# Reshaping a minibinder against a PINc protein

The starting design was a helical minibinder of 94 residues, modelled against the nucleotide binding protein PINc from Thermaceae.

Target sequence: MKLVLDTSVFIAALLNPGGPTARTLVKLLKGKHQVFYSEALIKEIKAVANRKKIESKYIAATVMLLRTYGVKVVPGRIRADSPDPKDDFLIALVRKCKPDYVISGNHDDLHAVKKEGAILLSIREGTKLFG

Starting design: HFDEEDERLLEEDLKEAVRAARSMPDDDKHPLFNILLLMEFIEILRMRIERRKRRGDKNDERVKELERDLEELEKILEKLRADTDDAEFIEFLQ

Modelled complex:
């Protein structure tokens, strides 16, 4: 399966590192599924995690795991396709790699993901399906 | 596509993780998760050392630096595992 995880998935894992989201994330990355990422996603993870005062060791661990086990994608042109600029980079990533699933804690502005043929899952749904 | 810049960024993140690991014995808010992370750091360090050795360039100093980091992390892991119930950790992994 080809997967894209939104910033919110990584933040949920980082806010409760002993919880099921964190364990599922490690299993997904080390498993047989392809987890795609871009540099824009890494920048957003770092920015949000720092704003939430998450300890740097957990931020570094998450980014390092993603770079080690994830599949880097260089998306094409990022267009202003949504009201939230952070969603534009996610949409560009999804267009480039055509994932089977996108996992996100925030579904509100991700209608363009469904247009690209991806199934949009909540964090709970992603944990249940892949955990 | 994983290129030279990606490798440099990964090793920069790994150095930051090694520095952070030094505080794990004294700051154990999430002891089981810290053990899990440390095991992942060690695995990644071993992968990086092996890759550099296979390239066969003048990486003796960089390989030795990574080997010192690996040895340090293995000692930290030993300390953390000594204070942890093995059955509890196995259950955490499941």
């Amino acid at each position: 399966m080809k997967l894209v995880l939104d910033t919110s998935v990584f933040i949920a894992a980082l806010l409760n590192p002993g919880g099921p989201t964190a364990r599922t994330l490690v299993k997904l990355l080390k498993g047989k599924h392809q987890v795609f990422y871009s540099e824009a996603l890494i920048k957003e993870i770092k920015a949000v995690a720092n704003r939430k005062k998450i300890e740097s060791k957990y931020i570094a661990a998450t980014v390092m795991l993603l770079r080690t086990y994830g599949v880097k994608v260089v998306p094409g042109r990022i267009r202003a396709d949504s009201p939230d600029p952070k969603d534009d980079f996610l949409i560009a990533l999804v267009r480039k790699c055509k994932p089977d699933y996108v996992i996100s804690g925030n579904h509100d502005d991700l209608h363009a993901v469904k247009k690209e043929g991806a199934i949009l899952l909540s964090i709970r749904e992603g944990t249940k399906l892949f955990g | 596509h994983f290129d030279e810049e990606d490798e440099r960024l990964l090793e920069e993140d790994l150095k930051e993780a090694v520095r952070a690991a030094r505080s794990m014995p004294d700051d154990d808010k999430h002891p089981l998760f810290n053990i899990l992370l440390l095991m992942e750091f060690i695995e990644i360090l071993r992968m990086r050392i092996e890759r550099r050795k296979r390239r066969g360039d003048k990486n003796d100093e960089r390989v030795k630096e990574l080997e010192r980091d690996l040895e340090e992390l293995e000692k930290i892991l030993e300390k953390l595992r000594a204070d942890t119930d093995d059955a509890e950790f196995i259950e955490f992994l499941q």

The binder's first two helices lay along the target helix running from Ser56 to Tyr69. Binder residues Leu10, Leu14, Leu37, Phe41 and Ile44 covered a largely nonpolar patch around the target's Ala61 and Met64. The loop between the two helices reached toward target Lys57 and Tyr58, and salt bridges lined the edges.

Every structure here, and every gain, loss or tie in binding, is a computational estimate rather than a measurement. Each new design was made from the best one so far, the current lead.

## The central patch around target Ala61 and Met64

After L37D/F92M, the binder was predicted to bind far more loosely. Its Leu37 had rested against target Tyr58 and Ala61, and its Phe92 against target Arg23, but the new design could not be placed reliably. Burying a charged aspartate in a nonpolar patch is usually costly, though the loss could have come from either change or both.

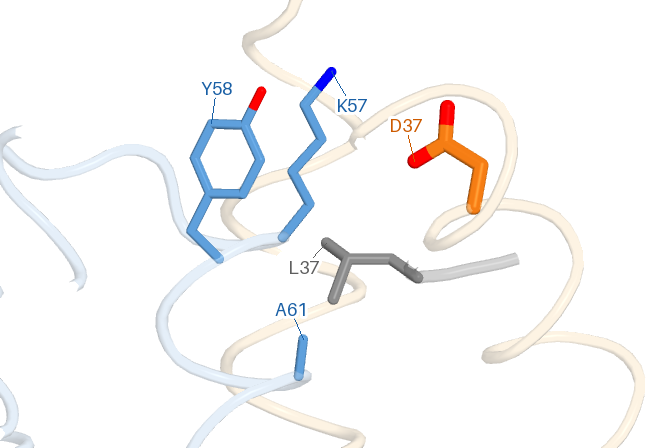
L37D overlaid on the earlier pose, with the old side chain in gray, the new one in orange and target Lys57, Tyr58 and Ala61 in blue. Here and below, any dashes link polar atoms that lie close in one sampled model; only those that persist from model to model count as bonds in the text.

The A17Q design's computed binding fell far short of the current lead's. Ala17, on the binder's first helix, had only grazed target Ala60 and Met64, and with glutamine no dependable binding arrangement emerged. A longer, polar side chain probably had too little room between the helices.

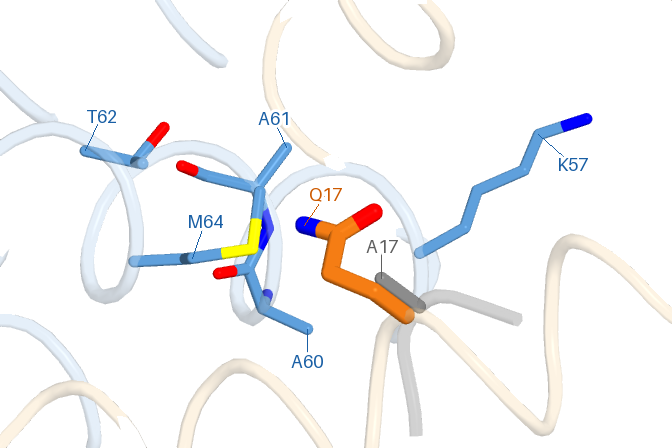
A17Q overlaid on the earlier pose, beside target Lys57, Ala60, Ala61, Thr62 and Met64.

Relative to the current lead, I44T was expected to bind worse. Ile44, on the binder's second helix, had leaned on target Met64 and Thr68, and the threonine version left the binder's position uncertain. Threonine keeps the branched shape but is smaller and carries a hydroxyl, so it likely covered the methionine less well.

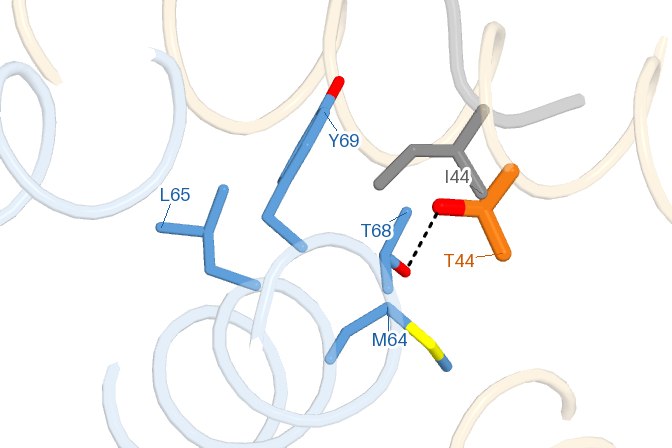
I44T with target Met64, Leu65, Thr68 and Tyr69.

After L37M, predicted binding stayed about as before. Where the binder's leucine had met target Tyr58 and Ala61, methionine met Ala61 and Leu65, and binder Asp27 gained a hydrogen bond to Tyr58. The site seemed to accept another nonpolar side chain of similar size, but with no clear gain, Leu37 stayed.

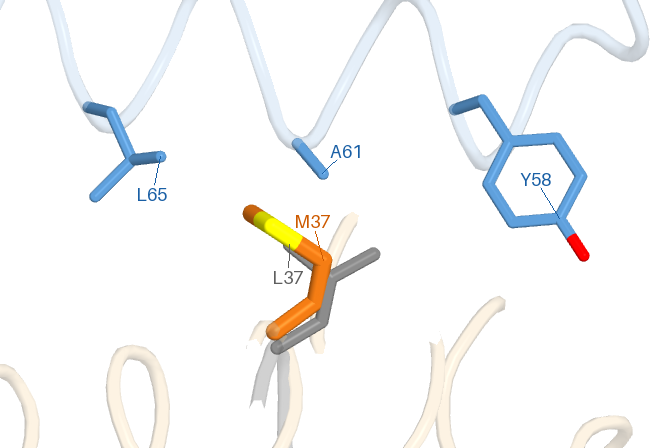
L37M with target Tyr58, Ala61 and Leu65.

The F41H design underperformed the current lead by a wide margin in modelled binding. Phe41, on the binder's second helix, had covered target Ala61 and Met64, whereas the histidine design found no convincing fit. Histidine's smaller, more polar ring was probably a poor match for that greasy surface.

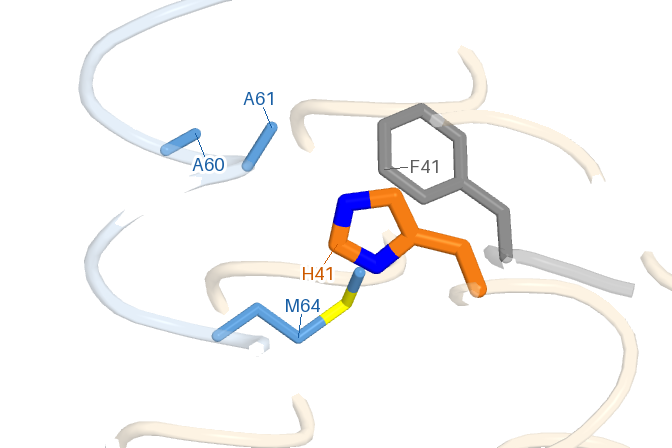
F41H overlaid on the earlier pose, near target Ala60, Ala61 and Met64.

## The rim near target Lys57, Tyr58 and Arg23

Compared with the current lead, D27K was predicted to bind worse. Asp27, in the binder's loop, had formed a salt bridge with target Lys57 while sitting near the like-charged Glu55. With lysine, the complex was too uncertain to read. Reversing the charge might have suited Glu55, but it presumably cost more by turning attraction to Lys57 into repulsion.

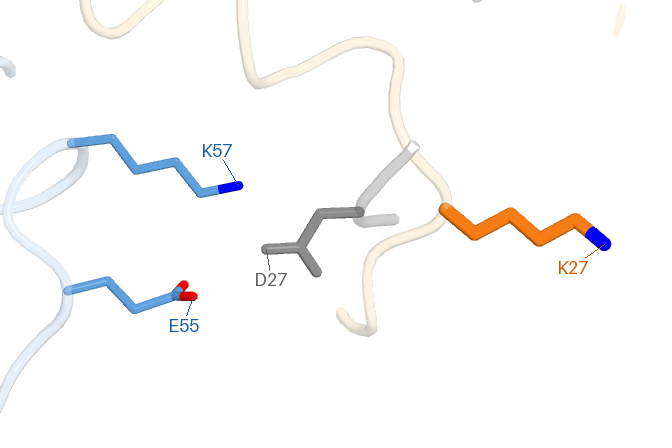
D27K with target Glu55 and Lys57.

After M24Q, the binder was expected to hold on far more weakly. Met24, late in its first helix, had only brushed target Lys57, yet the glutamine design had no trustworthy placement. So faint a contact did not explain the loss. One possibility is that a nonpolar residue here supported the binder's own shape.

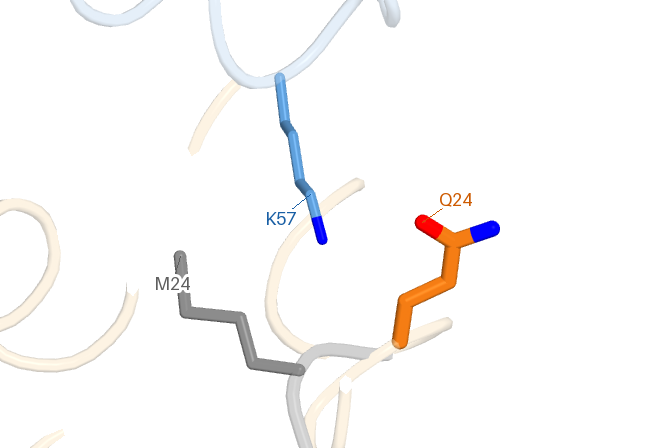
M24Q overlaid on the earlier pose, next to target Lys57.

The F92R design's predicted binding lagged far behind the current lead's. Phe92, on the binder's fourth helix, had lain against target Arg23, and its replacement left the docking unresolved. An aromatic ring can stack against arginine, whereas a second arginine would bring like charges together, a plausible source of the loss.

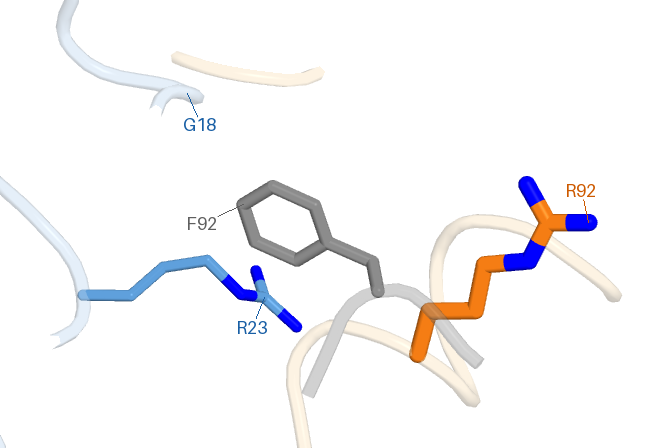
F92R with target Gly18 and Arg23.

Against the current lead, N34I came out far worse in computed binding. Asn34, on the binder's second helix, had made a hydrogen bond to target Tyr58, and the isoleucine design could not be positioned with any certainty. Isoleucine's side chain cannot form that bond, which suggests this spot needed a polar partner.

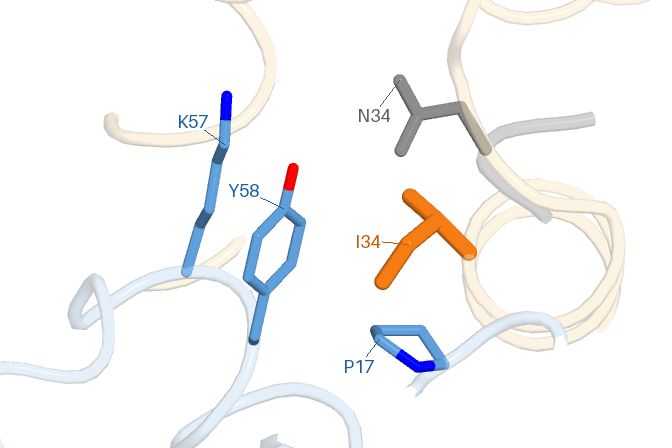
N34I with target Pro17, Lys57 and Tyr58.

After M24F, the binder was predicted to bind tighter, and this design became the current lead. Methionine had skimmed target Lys57, and phenylalanine made no consistent target contact. Elsewhere, binder Ser23 gained a hydrogen bond to target Lys57, and the backbone of binder Phe92 gained one to target Arg23. Binder Asp13 picked up target Met64 but lost its salt bridge to Lys46, while binder Phe33 left target Ala22. The benefit looked indirect: taken with M24Q, it hinted that nonpolar bulk here helped organize the binder.

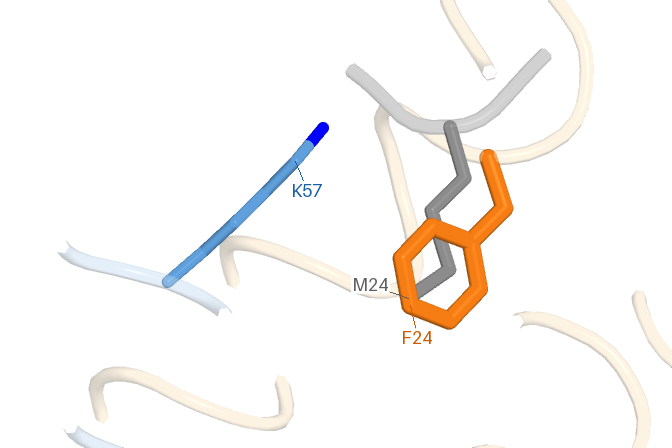
M24F with target Lys57.

## Along the target helix, from Arg67 to Ser56

The L9D/A20F design fell far below the new lead in modelled binding. Like the leucine before it, binder Asp9 touched target Arg67, and it added a salt bridge there, but it also sat near the negative target Glu39. Binder Phe20 extended alanine's contact with target Lys57 to Tyr58 and Ala61, and the binder's Ser23 lost its hydrogen bond. Repulsion and crowding were both plausible, and this design alone could not separate them.

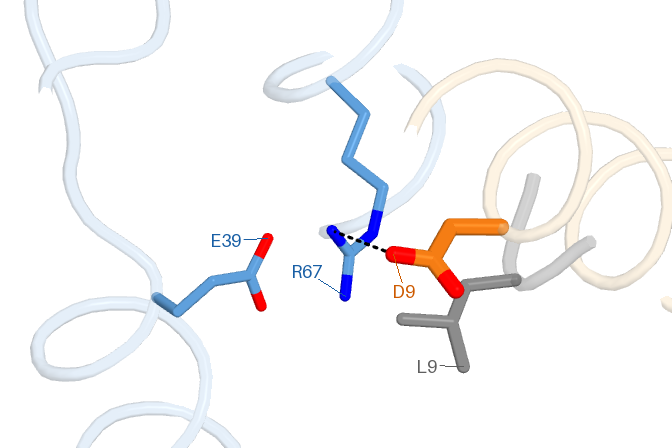
L9D, from the L9D/A20F design, with target Glu39 and Arg67.

Relative to the current lead, D13W was expected to bind less well. Binder Asp13 had touched target Met64 and formed a salt bridge with Arg67. Tryptophan spread across target Val63, Met64 and Arg67 but gave up the charge pairing. Binder Glu16 also lost touch with target Ala60, and binder Leu93 lost a backbone hydrogen bond to target Lys27. The extra surface apparently did not repay those losses.

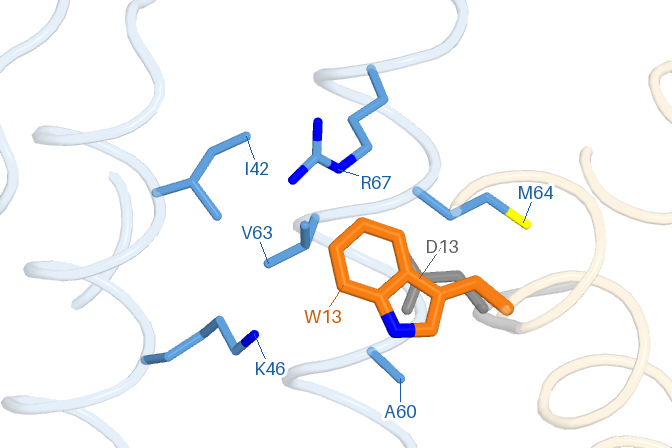
D13W with target Ile42, Lys46, Ala60, Val63, Met64 and Arg67.

After L9D alone, predicted binding was looser. Binder Asp9 again kept leucine's contact with target Arg67 and added a salt bridge, while lying close to target Glu39. That repulsion, or the loss of leucine's nonpolar surface, may have outweighed the new pairing. The drop was smaller than for L9D/A20F, suggesting that A20F had done additional harm.

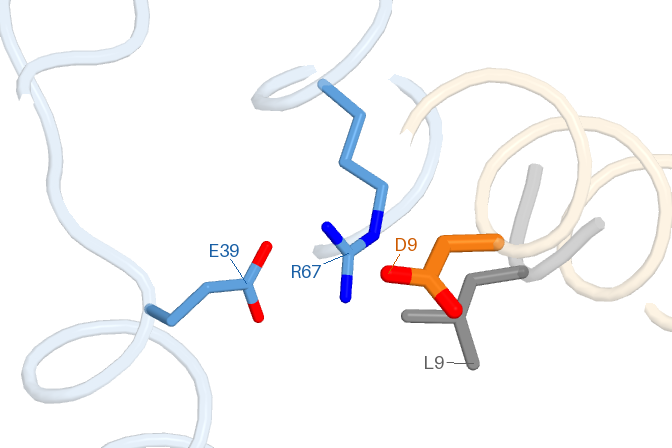
L9D on its own, with target Glu39 and Arg67.

The A20L/F41Y design outperformed the current lead in computed binding, and both changes were carried forward. Binder Leu20 reached target Ser56 as well as Lys57, while binder Tyr41 kept phenylalanine's contacts with target Ala61 and Met64. The binder's Phe24 now met target Lys57 and its Phe33 regained Ala22, although its Glu16 lost Ala60 and its Ser23 lost the bond to Lys57. Leucine may have filled spare room while tyrosine preserved a large ring, but neither change could be credited alone.

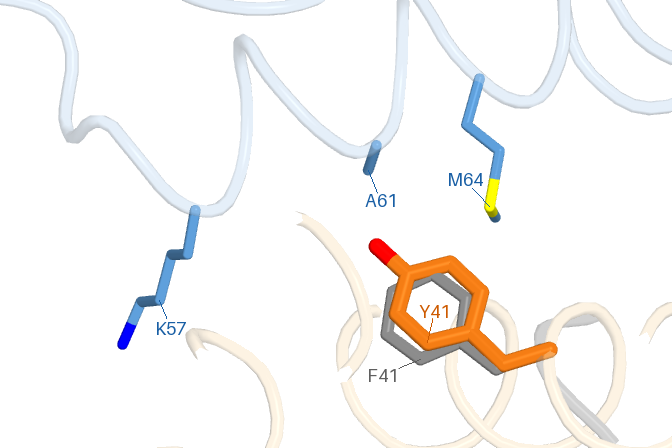
F41Y, from the A20L/F41Y design, with target Lys57, Ala61 and Met64.

Compared with that lead, L10Q was predicted to bind better, and it took over as the current lead. Binder Leu10 had been resting against target Thr68. Glutamine instead lay along target Arg67 and made a hydrogen bond to its backbone. Binder Arg48 also gained a hydrogen bond to Thr68, and binder Asp6 no longer sat close to target Glu39. At this edge of the nonpolar patch, a side chain that could both pack and hydrogen bond seemed the better fit.

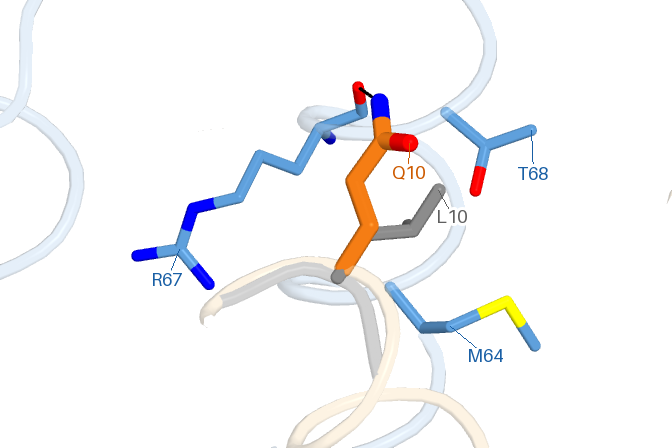
L10Q with target Met64, Arg67 and Thr68.

After L20F, the binder was expected to bind far more loosely. Phenylalanine kept leucine's contacts with target Ser56 and Lys57 and added Ala60, which binder Glu16 also touched again. These contacts did not account for the drop. Together with the earlier A20F result, it suggested that a rigid, bulky ring fitted this position poorly.

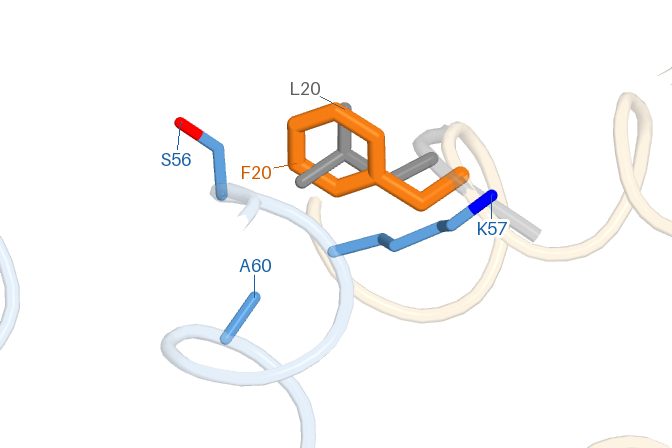
L20F with target Ser56, Lys57 and Ala60.

The E16Y design's modelled binding trailed far behind the current lead's. Binder Glu16 had made only glancing contact with target Ala60. Tyrosine settled against it, but binder Asp13 lost its contact with target Met64, and binder Arg48 lost its hydrogen bond to target Thr68. The larger residue may have gained its local contact by nudging the rest of the interface out of place.

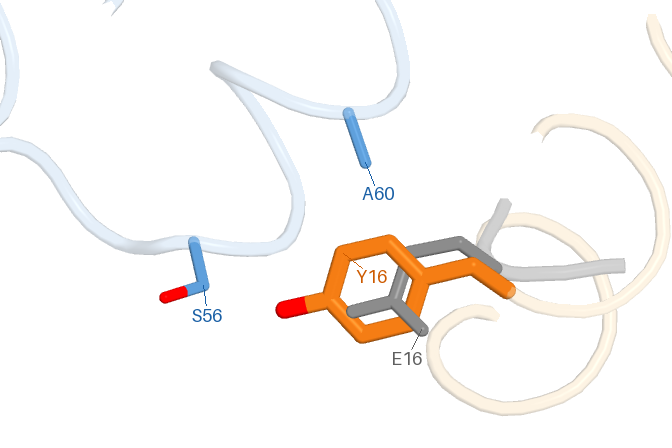
E16Y with target Ser56 and Ala60.

## The interface as a whole

The best design overall carried L10Q/A20L/M24F/F41Y. It was predicted to bind far better than the start, with a confidently modelled interface.

Final design: HFDEEDERLQEEDLKEAVRLARSFPDDDKHPLFNILLLMEYIEILRMRIERRKRRGDKNDERVKELERDLEELEKILEKLRADTDDAEFIEFLQ

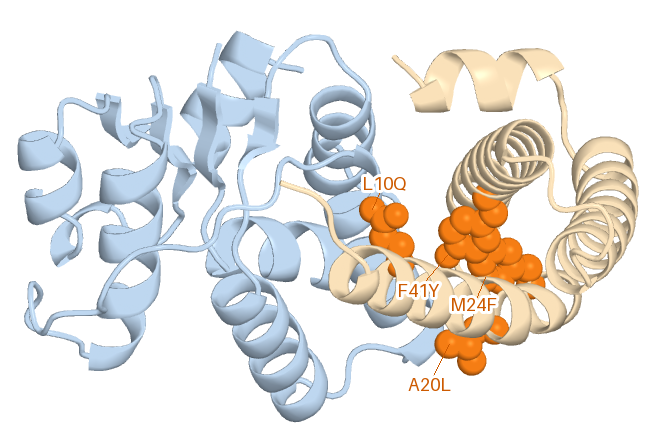
The whole final complex, with the target in pale blue, the binder in pale orange and the L10Q/A20L/M24F/F41Y side chains as orange spheres.

The predictions favored a mostly nonpolar center over target Ala61 and Met64. On the binder, that meant leucine or methionine at 37, phenylalanine or tyrosine at 41, isoleucine at 44 and a small alanine at 17. Near target Lys57, they favored phenylalanine at binder position 24, possibly for its structural support, and leucine at 20, at least alongside Tyr41.

Around that center, they favored partners matched to the target's chemistry. Binder Gln10 bonded to the backbone of target Arg67, and binder Asn34 to target Tyr58. The binder's Asp13 and Asp27 paired with target Arg67 and Lys57, respectively, while its Leu9 and Phe92 offered nonpolar surfaces to target Arg67 and Arg23.

The predictions argued against small polar replacements in the center, like charges facing target Glu39, Lys57 or Arg23, and bulky rings at binder positions 13, 16 and 20, even where those rings touched more of the target.